Side-chain choices for a minibinder against a cupin

The target is a cupin from Alphaproteobacteria, and the sequence shown may be one domain of the protein.

Target sequence: MESLNRRSALVLGVALAPAIGLPQPAAAASMYGPDAGKEILPGIRQVDLGKWPINIATYKTAVATDYVFAPGSGFPDEAMKNDMICQIMEGEIWVKQGDKAYTAKAGHVFACAKDTFEEDKNQSNATAVMRVIDLMPA

The binder is a helical miniprotein of 82 residues.

Starting binder sequence: SVAESLRAVEESASYRETMYEFYQRGKEDPAYLEELRRAREAVAEELGRIPPEDPSYRRRLLASMLAYLEQAIEGAERALAQ

Modelled complex:
Amino acid sequence: MESLNRRSALVLGVALAPAIGLPQPAAAASMYGPDAGKEILPGIRQVDLGKWPINIATYKTAVATDYVFAPGSGFPDEAMKNDMICQIMEGEIWVKQGDKAYTAKAGHVFACAKDTFEEDKNQSNATAVMRVIDLMPA
Amino acid sequence: SVAESLRAVEESASYRETMYEFYQRGKEDPAYLEELRRAREAVAEELGRIPPEDPSYRRRLLASMLAYLEQAIEGAERALAQ
């Protein structure tokens, strides 16, 4: 049986015999298997997480989506059509917003404003997952 | 048509839903894929008439449309070749 470790210390790879006081290591599972979601561009799958009404400032609807990036995949530089909050859920994504670029690692949260440009690339050798909460005026 | 869909994206529409349609239909219909190739050429030609250092929103929008079209076409071509 796999055990969860809340200290976020993940043990990958080979299953080891349990020792007293050590959790049984389990291969860290990717959040999504190969058939989850729909491929919207080569190497990028979309997993719809939900849509619900909200009453926050001018926003009427929140839409939650996970994007699953195969190694080497990415969204081209694109004007954001709405405000959003993003979080890297798994792996890492190179992010460029305007003239600033950095590698966002799992756990990182950032925001994107409507009409700004952003580029996203999985430059690693592993699957990456980015969660996007779109904040819609309607 | 592809041209109509690109105008809609240029004006307001969701890039990702439109590019999903381009990619999926391009994989299924060689005539549609050829229409996508013509659209790529038209966008690239219009982009080429704008100086590359031009900071305008329109130039960046055309560059974005071109990059998405290239991804969709390349992906569809790979799928059809299998």
């Amino acid at each position: 049986m796999e055990s969860l470790n809340r200290r976020s210390a993940l043990v990958l790879g080979v299953a080891l015999a349990p020792a007293i006081g050590l959790p049984q290591p389990a291969a860290a599972a990717s959040m999504y298997g190969p058939d989850a979601g729909k491929e919207i561009l080569p190497g990028i799958r979309q997993v719809d997480l939900g849509k619900w009404p909200i009453n926050i400032a001018t926003y009427k609807t929140a839409v939650a989506t996970d994007y699953v990036f195969a190694p080497g995949s990415g969204f081209p530089d694109e004007a954001m059509k709405n405000d959003m909050i993003c979080q890297i859920m798994e792996g890492e994504i190179w992010v460029k917003q305007g003239d600033k670029a950095y590698t966002a690692k799992a756990g990182h949260v950032f925001a994107c404003a409507k009409d700004t440009f952003e580029e996203d690339k999985n430059q690693s050798n592993a699957t990456a997952v980015m969660r996007v909460i779109d904040l819609m005026p309607a | 048509s592809v041209a109509e869909s690109l105008r809609a994206v240029e004006e307001s529409a969701s890039y990702r839903e439109t590019m999903y349609e381009f990619y999926q239909r391009g994989k299924e219909d060689p005539a549609y894929l050829e229409e996508l190739r013509r659209a790529r050429e038209a966008v690239a030609e219009e982009l080429g008439r704008i100086p590359p250092e031009d900071p305008s929103y329109r130039r960046r929008l055309l560059a974005s449309m071109l990059a998405y079209l290239e991804q969709a076409i390349e992906g569809a071509e790979r799928a059809l070749a299998q």

One side of the target's site is the stretch Glu39, Ile40, Leu41 and Pro42, faced mainly by helix 2 of the binder. The other runs from Gly74 to Lys81, including Pro76 and the acidic pair Asp77 and Glu78, with Phe117 nearby. It is faced mainly by helix 4.

Every structure and outcome here comes from computation, and no affinity has been measured. Each variant is made from, and compared with, the parent sequence, meaning the best design so far. Substitutions are always in the binder.

1. Problem: Is predicted binding preserved, improved or reduced with phenylalanine in place of Tyr20 and asparagine in place of Ser64? Solution: Greatly reduced, so the parent sequence stands. Tyr20, in helix 2, rests against target Lys38, Glu39 and Ile40, while Ser64, in helix 4, hydrogen-bonds to the backbone of target Asp77. The variant cannot be placed reliably on the target, so its contacts are unknown, and neither substitution can be blamed alone.

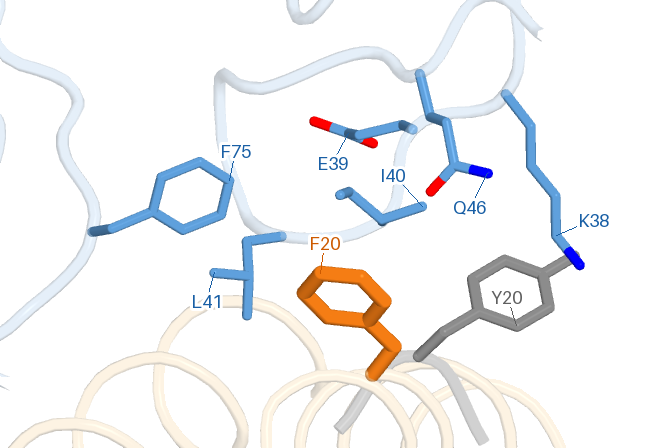
Phenylalanine (orange) in place of binder Tyr20 (gray), with target residues in blue, including Lys38, Glu39, Ile40 and Leu41. In every panel, a dashed line is a polar contact in that particular model; the discussion ignores those that don't recur across predictions.

2. Problem: Could you say whether glycine in place of Ser12 is a favourable change? Solution: It is predicted to be neutral and is not kept. This loop residue only grazes target Lys81, before and after, which suggests that the serine side chain contributes little.

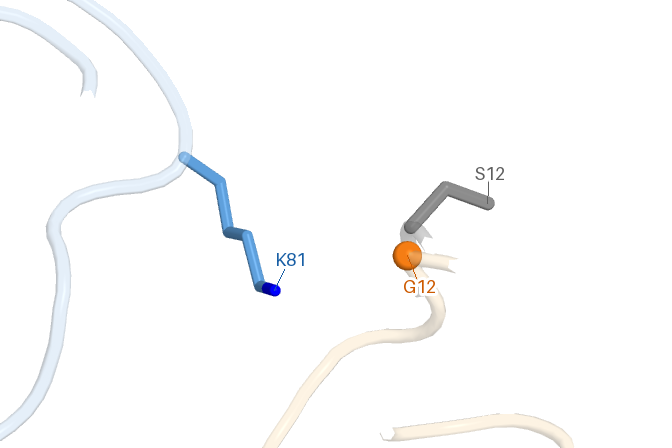
Glycine in place of binder Ser12, with target Lys81.

3. Problem: Predict the consequence of isoleucine in place of Tyr20 for target engagement. Solution: Probably much stronger engagement, and this becomes the parent sequence. The tyrosine lies along target Lys38, Glu39 and Ile40, whereas isoleucine meets Ile40 and Leu41. A compact, branched hydrocarbon plausibly suits these aliphatic neighbours better than a large ring does. The gain comes even though binder Arg16, Tyr57 and Tyr68 lose contacts with target Tyr67, Ala79 and Phe75, respectively.

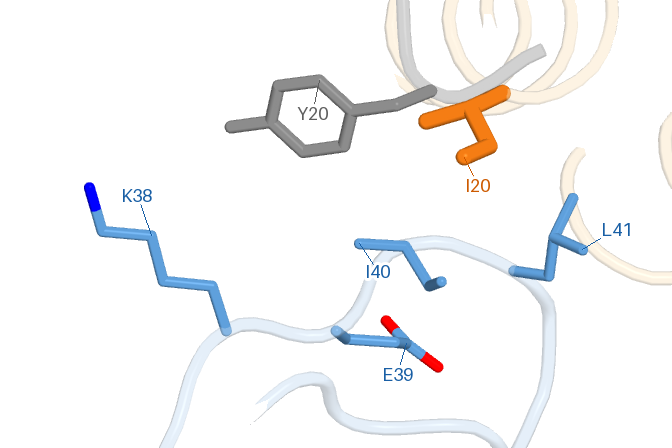
Isoleucine in place of binder Tyr20, with target Lys38, Glu39, Ile40 and Leu41.

4. Problem: With glycine in place of Ser12 and tryptophan in place of Ser14, is binding preserved, improved or reduced? Solution: Improved in the prediction, and both loop substitutions are carried forward. Position 12 makes no lasting contact either way. Ser14 only brushes target Lys81, but tryptophan lies against it, as a broad ring can against lysine's hydrocarbon stem. Since the glycine alone is neutral in variant 2, the tryptophan is the likelier source of the gain.

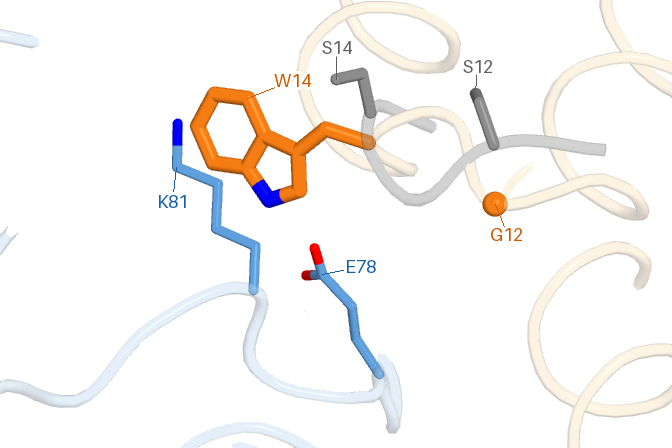
Tryptophan in place of binder Ser14 and glycine in place of Ser12, with target Glu78 and Lys81.

5. Problem: Is methionine in place of Gln71 favourable for binding? Solution: It is computed to be neither favourable nor harmful, so glutamine stays. From helix 4, Gln71 touches target Pro42 and Pro76 and hydrogen-bonds to the backbone of Gly74. Methionine gives up that bond but adds target Leu41 to the prolines, and binder Trp14 gains a hydrogen bond to target Glu78. The gains and the loss may roughly cancel.

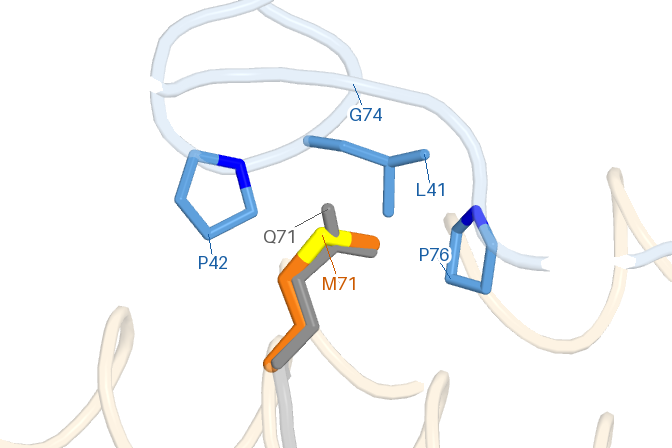
Methionine in place of binder Gln71, with target Leu41, Pro42, Gly74 and Pro76.

6. Problem: What does alanine in place of Gly75 do to engagement? Solution: Much weaker engagement is expected, and glycine is retained. Gly75, in helix 4, scarcely reaches target Pro42, whereas alanine presses against it, and binder Lys27 loses its salt bridge to target Glu39. Alanine usually suits a helix, but here even a methyl group may prevent a close approach to the target.

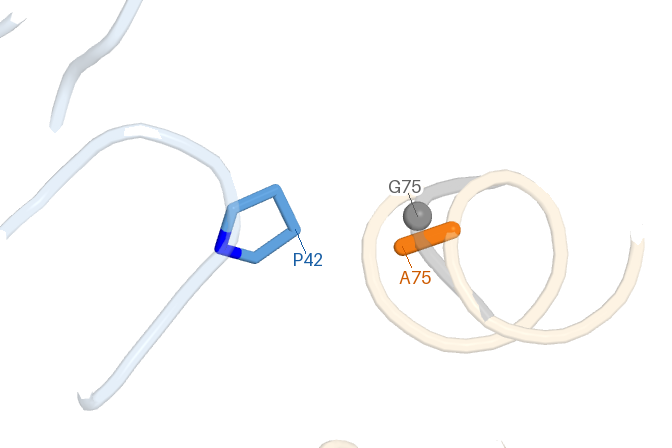
Alanine in place of binder Gly75, with target Pro42.

7. Problem: Is modelled binding preserved, improved or reduced with glutamate in place of Tyr57 and phenylalanine in place of Tyr68? Solution: Sharply reduced, and neither helix 4 substitution is kept. Glutamate loses the contact that Tyr57 makes with target Phe117. Phenylalanine still meets target Pro76 and Glu78 and adds Leu41, but lacks the hydroxyl that bonds to Glu78. Either loss could matter, and this variant cannot separate them.

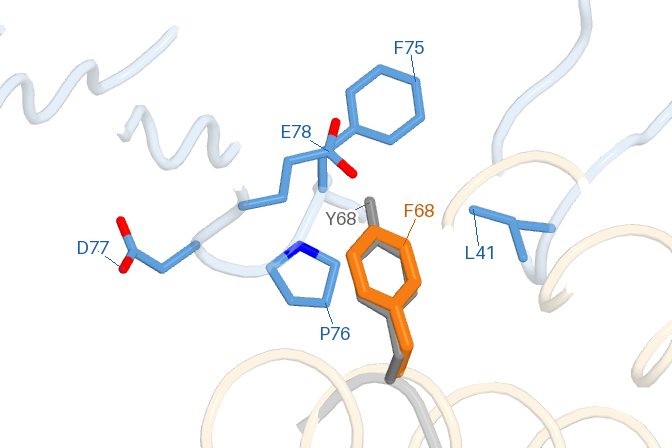
Phenylalanine in place of binder Tyr68, with target Leu41, Phe75, Pro76, Asp77 and Glu78.

8. Problem: Would you call phenylalanine in place of Gln24 a favourable change? Solution: No, it is predicted to be very unfavourable and is set aside. Gln24, in helix 2, hydrogen-bonds to the backbone of target Glu39, which a phenyl ring cannot do. The missing bond or the added bulk may be responsible, but the variant yields no dependable arrangement with the target to inspect.

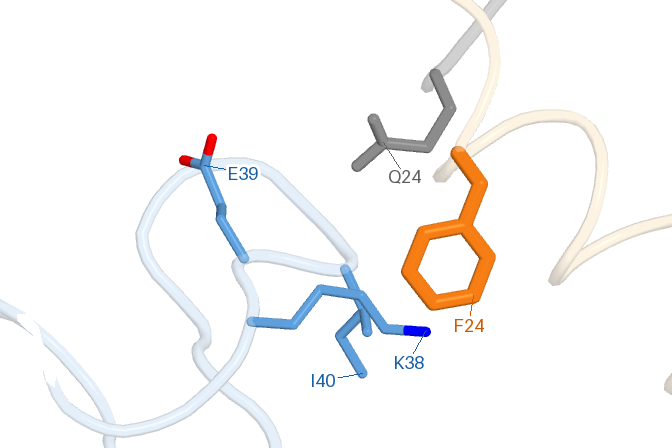
Phenylalanine in place of binder Gln24, overlaid on the earlier design's pose, with target Lys38, Glu39 and Ile40.

9. Problem: Predict how histidine in place of Arg60 affects engagement. Solution: Probably much weaker engagement, so arginine stays. Arg60, in helix 4, forms a salt bridge with target Asp77 and leans on Phe117. Histidine touches both and hydrogen-bonds to Asp77, but the salt bridge is gone, as is the one from binder Lys27 to target Glu39. A shorter, mostly uncharged side chain seems a poor replacement beside this acidic residue.

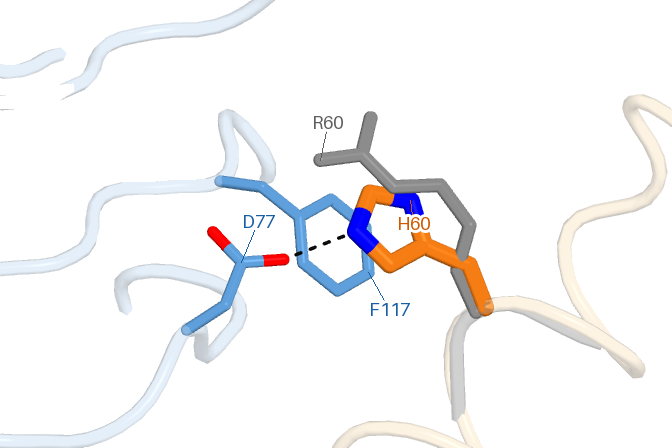
Histidine in place of binder Arg60, with target Asp77 and Phe117.

10. Problem: Does tryptophan in place of Ile20 preserve, improve or reduce binding? Solution: It greatly reduces predicted binding, and isoleucine remains. Tryptophan keeps target Ile40 but exchanges Leu41 for Lys38, resembling the original tyrosine. A regained contact between binder Tyr57 and target Ala79 does not compensate. The likely lesson is that fitting against Ile40 and Leu41 matters more than offering a large surface.

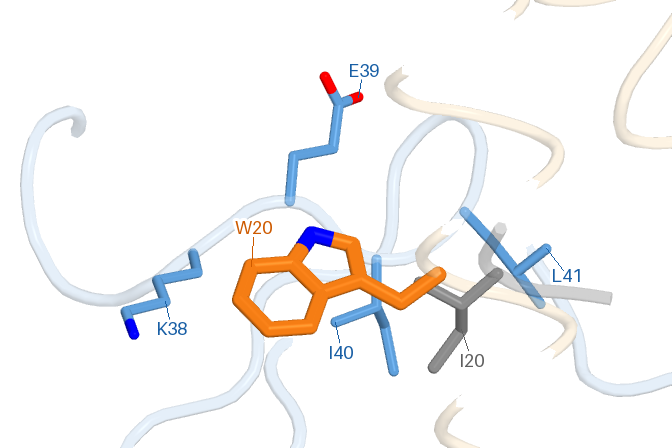
Tryptophan in place of binder Ile20, with target Lys38, Glu39, Ile40 and Leu41.

11. Problem: Is it favourable to put lysine in place of Tyr15 and serine in place of Arg60? Solution: No, the pair is computed to be highly unfavourable and is dropped. In the parent sequence, Tyr15 of helix 2 lies against target Glu78, and Arg60 engages target Asp77 and Phe117. No trustworthy placement emerges for the variant. Serine lacks arginine's reach and charge, but the share of each substitution is unknown.

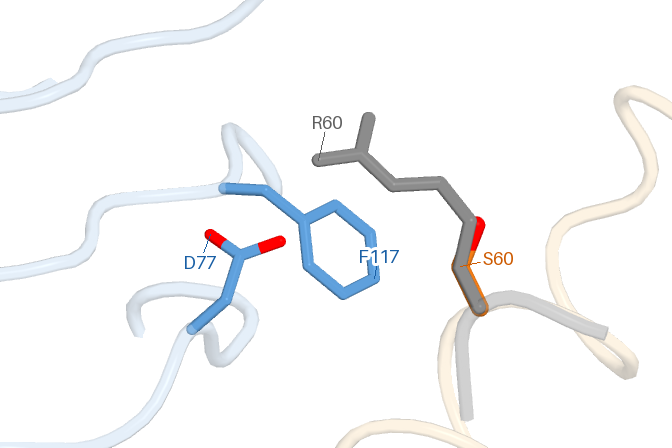
Serine in place of binder Arg60, with target Asp77 and Phe117.

12. Problem: What follows for engagement from asparagine in place of Tyr23? Solution: Far weaker engagement is predicted, so tyrosine is kept. Tyr23, in helix 2, spans target Glu39 through Pro42 and hydrogen-bonds to Glu39. Asparagine manages only Ile40 and a bond to the Glu39 backbone. The binder shifts, and its Ile20, Gln24 and Gln71 lose their respective contacts with target Leu41, Glu39 and Pro42. The ring therefore appears to help seat its neighbours.

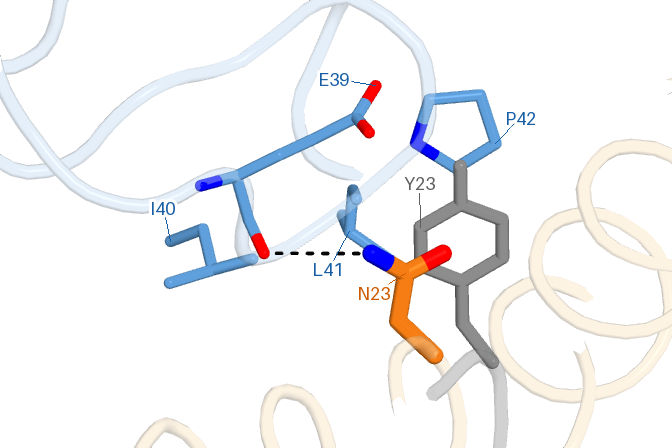
Asparagine in place of binder Tyr23, with target Glu39, Ile40, Leu41 and Pro42.

13. Problem: Is binding preserved, improved or reduced with methionine in place of Arg60? Solution: Greatly reduced in the model, leaving the parent sequence unchanged. Methionine still meets target Phe117 but cannot form a salt bridge with Asp77. Binder Lys27 also loses its bridge to target Glu39, while binder Tyr57 picks up target Ala79. Nonpolar contact alone seems insufficient at position 60.

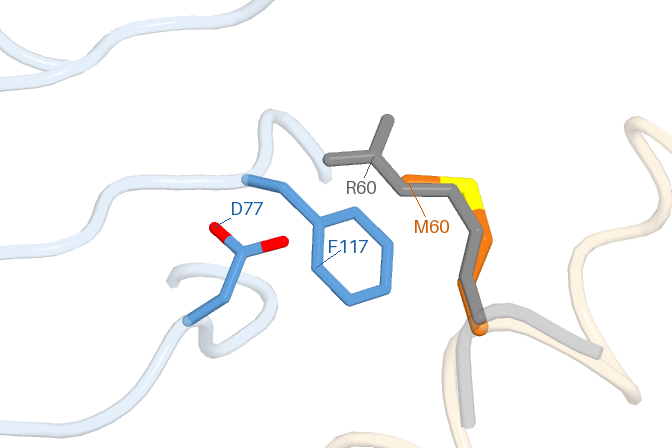
Methionine in place of binder Arg60, with target Asp77 and Phe117.

14. Problem: Could you say whether glutamate in place of Arg7 favours binding? Solution: The prediction is neutral, and the substitution is not adopted. Neither side chain at this helix 1 position stays in touch with the target, which probably explains why reversing the charge matters so little.

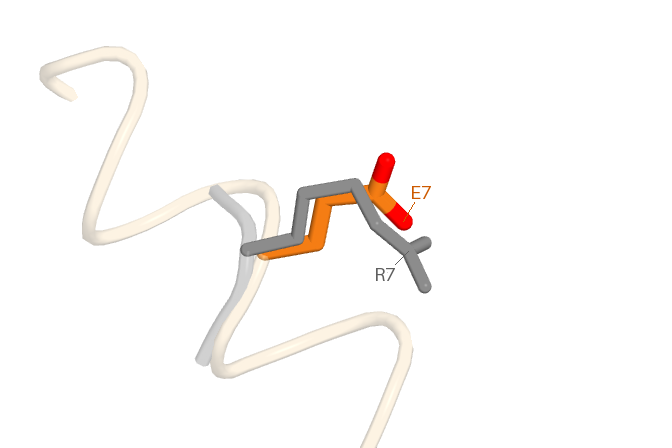
Glutamate in place of binder Arg7, with no target residue near enough to be drawn.

15. Problem: Predict the effect of alanine in place of Ile20 together with serine in place of Tyr57. Solution: Probably much weaker engagement, and neither is carried forward. Alanine reaches target Ile40 but no longer Leu41, and serine loses target Phe117. Both substitutions remove nonpolar surface from the interface, a plausible cause that cannot be assigned to either alone.

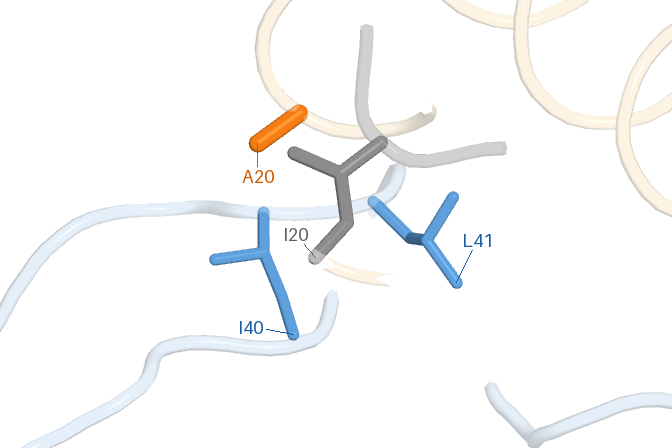
Alanine in place of binder Ile20, with target Ile40 and Leu41.

16. Problem: Does leucine in place of Tyr15 preserve, improve or reduce binding? Solution: It greatly improves predicted binding, and the variant becomes the parent sequence. Tyrosine rests against target Glu78, whereas leucine hardly reaches it, so the contacts do not explain the gain. Leucine's preference for helices might help helix 2, but that is conjecture.

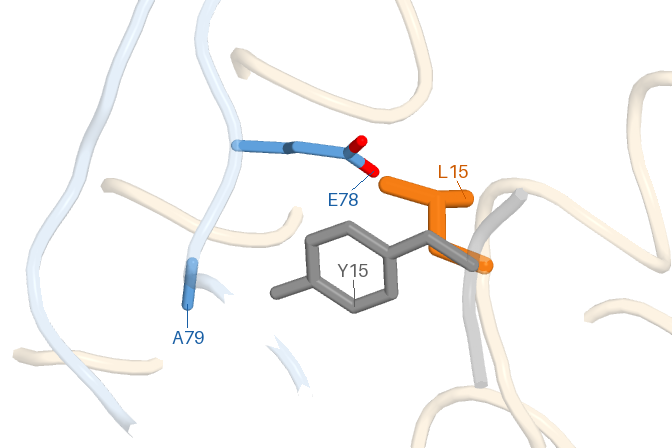
Leucine in place of binder Tyr15, with target Glu78 and Ala79.

17. Problem: Are lysine in place of Gln24 and leucine in place of Tyr68 favourable together? Solution: No, they are predicted to be strongly unfavourable and are not kept. Gln24 now hydrogen-bonds to the backbone of both target Glu39 and Ile40, while lysine finds no steady partner. Leucine keeps target Pro76 but loses the tyrosine's packing and hydrogen bond with Glu78. Binder Arg16 loses its salt bridge to that glutamate, and binder Ala67 and Gln71 leave target Pro76. New bonds from the backbone of binder Leu15 and Arg16 to target Glu78 apparently cannot offset the disruption, which either substitution could cause.

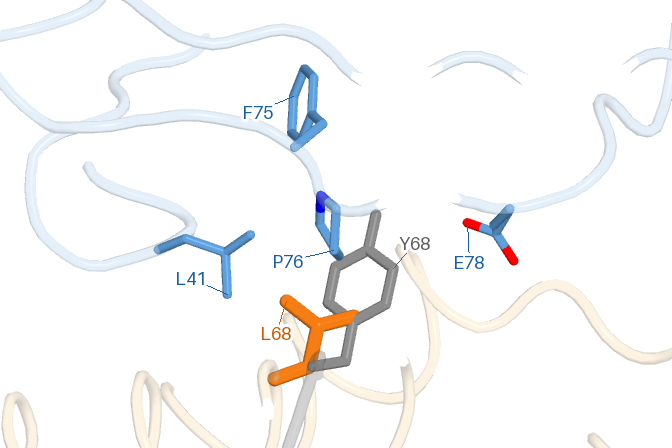
Leucine in place of binder Tyr68, with target Leu41, Phe75, Pro76 and Glu78.

18. Problem: What is the consequence of tyrosine in place of Arg60 for engagement? Solution: Weaker engagement is expected, so arginine stays. In this parent sequence Arg60 lies against target Phe117 without a modelled salt bridge to Asp77, and tyrosine makes the same contact. The contacts thus leave the result unexplained, although positive charge near Asp77 may still help.

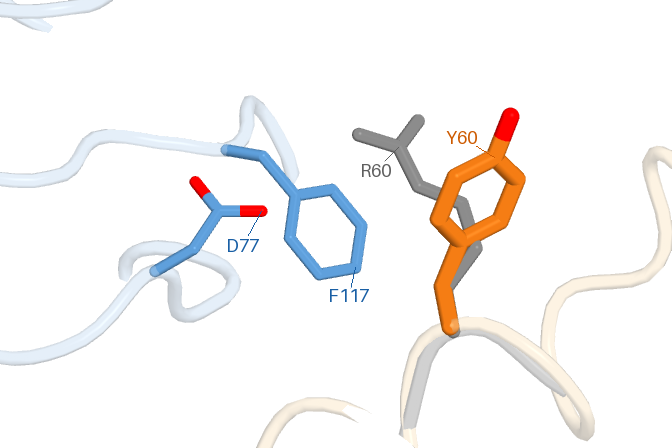
Tyrosine in place of binder Arg60, with target Asp77 and Phe117.

The best design overall is variant 16, which carries Gly12, Trp14, Leu15 and Ile20. It ranks far above the start, and its interface is predicted with confidence.

Final binder sequence: SVAESLRAVEEGAWLRETMIEFYQRGKEDPAYLEELRRAREAVAEELGRIPPEDPSYRRRLLASMLAYLEQAIEGAERALAQ

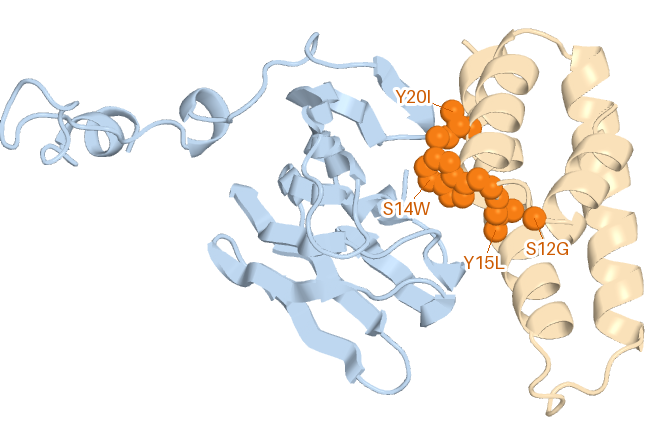
The whole final complex, with the target in pale blue, the binder in pale orange and the side chains that differ from the start as orange spheres.

What, then, does this target want from a binder? Along target Glu39 to Pro42, the predictions favour a branched aliphatic side chain at binder position 20, a tyrosine spanning the stretch at 23, and a glutamine bonding to the target backbone at 24. Glycine at 75 appears to leave room for target Pro42.

Across the site, they favour arginine at binder position 60, near target Asp77 and Phe117, and probably tryptophan at 14 against target Lys81. Leucine is preferred to tyrosine at 15, for unclear reasons. The best design also keeps binder Arg16 and Tyr68 on target Glu78, Ser64 on the Asp77 backbone, Ala67 on Pro76 and Tyr57 on Phe117, though none of these is tested alone. Binder position 71 accepts glutamine or methionine, and positions 7 and 12 tolerate the substitutions tried.

The predictions argue against large rings at 20, a short side chain at 23, phenylalanine at 24, loss of the arginine at 60 and even a methyl group at 75.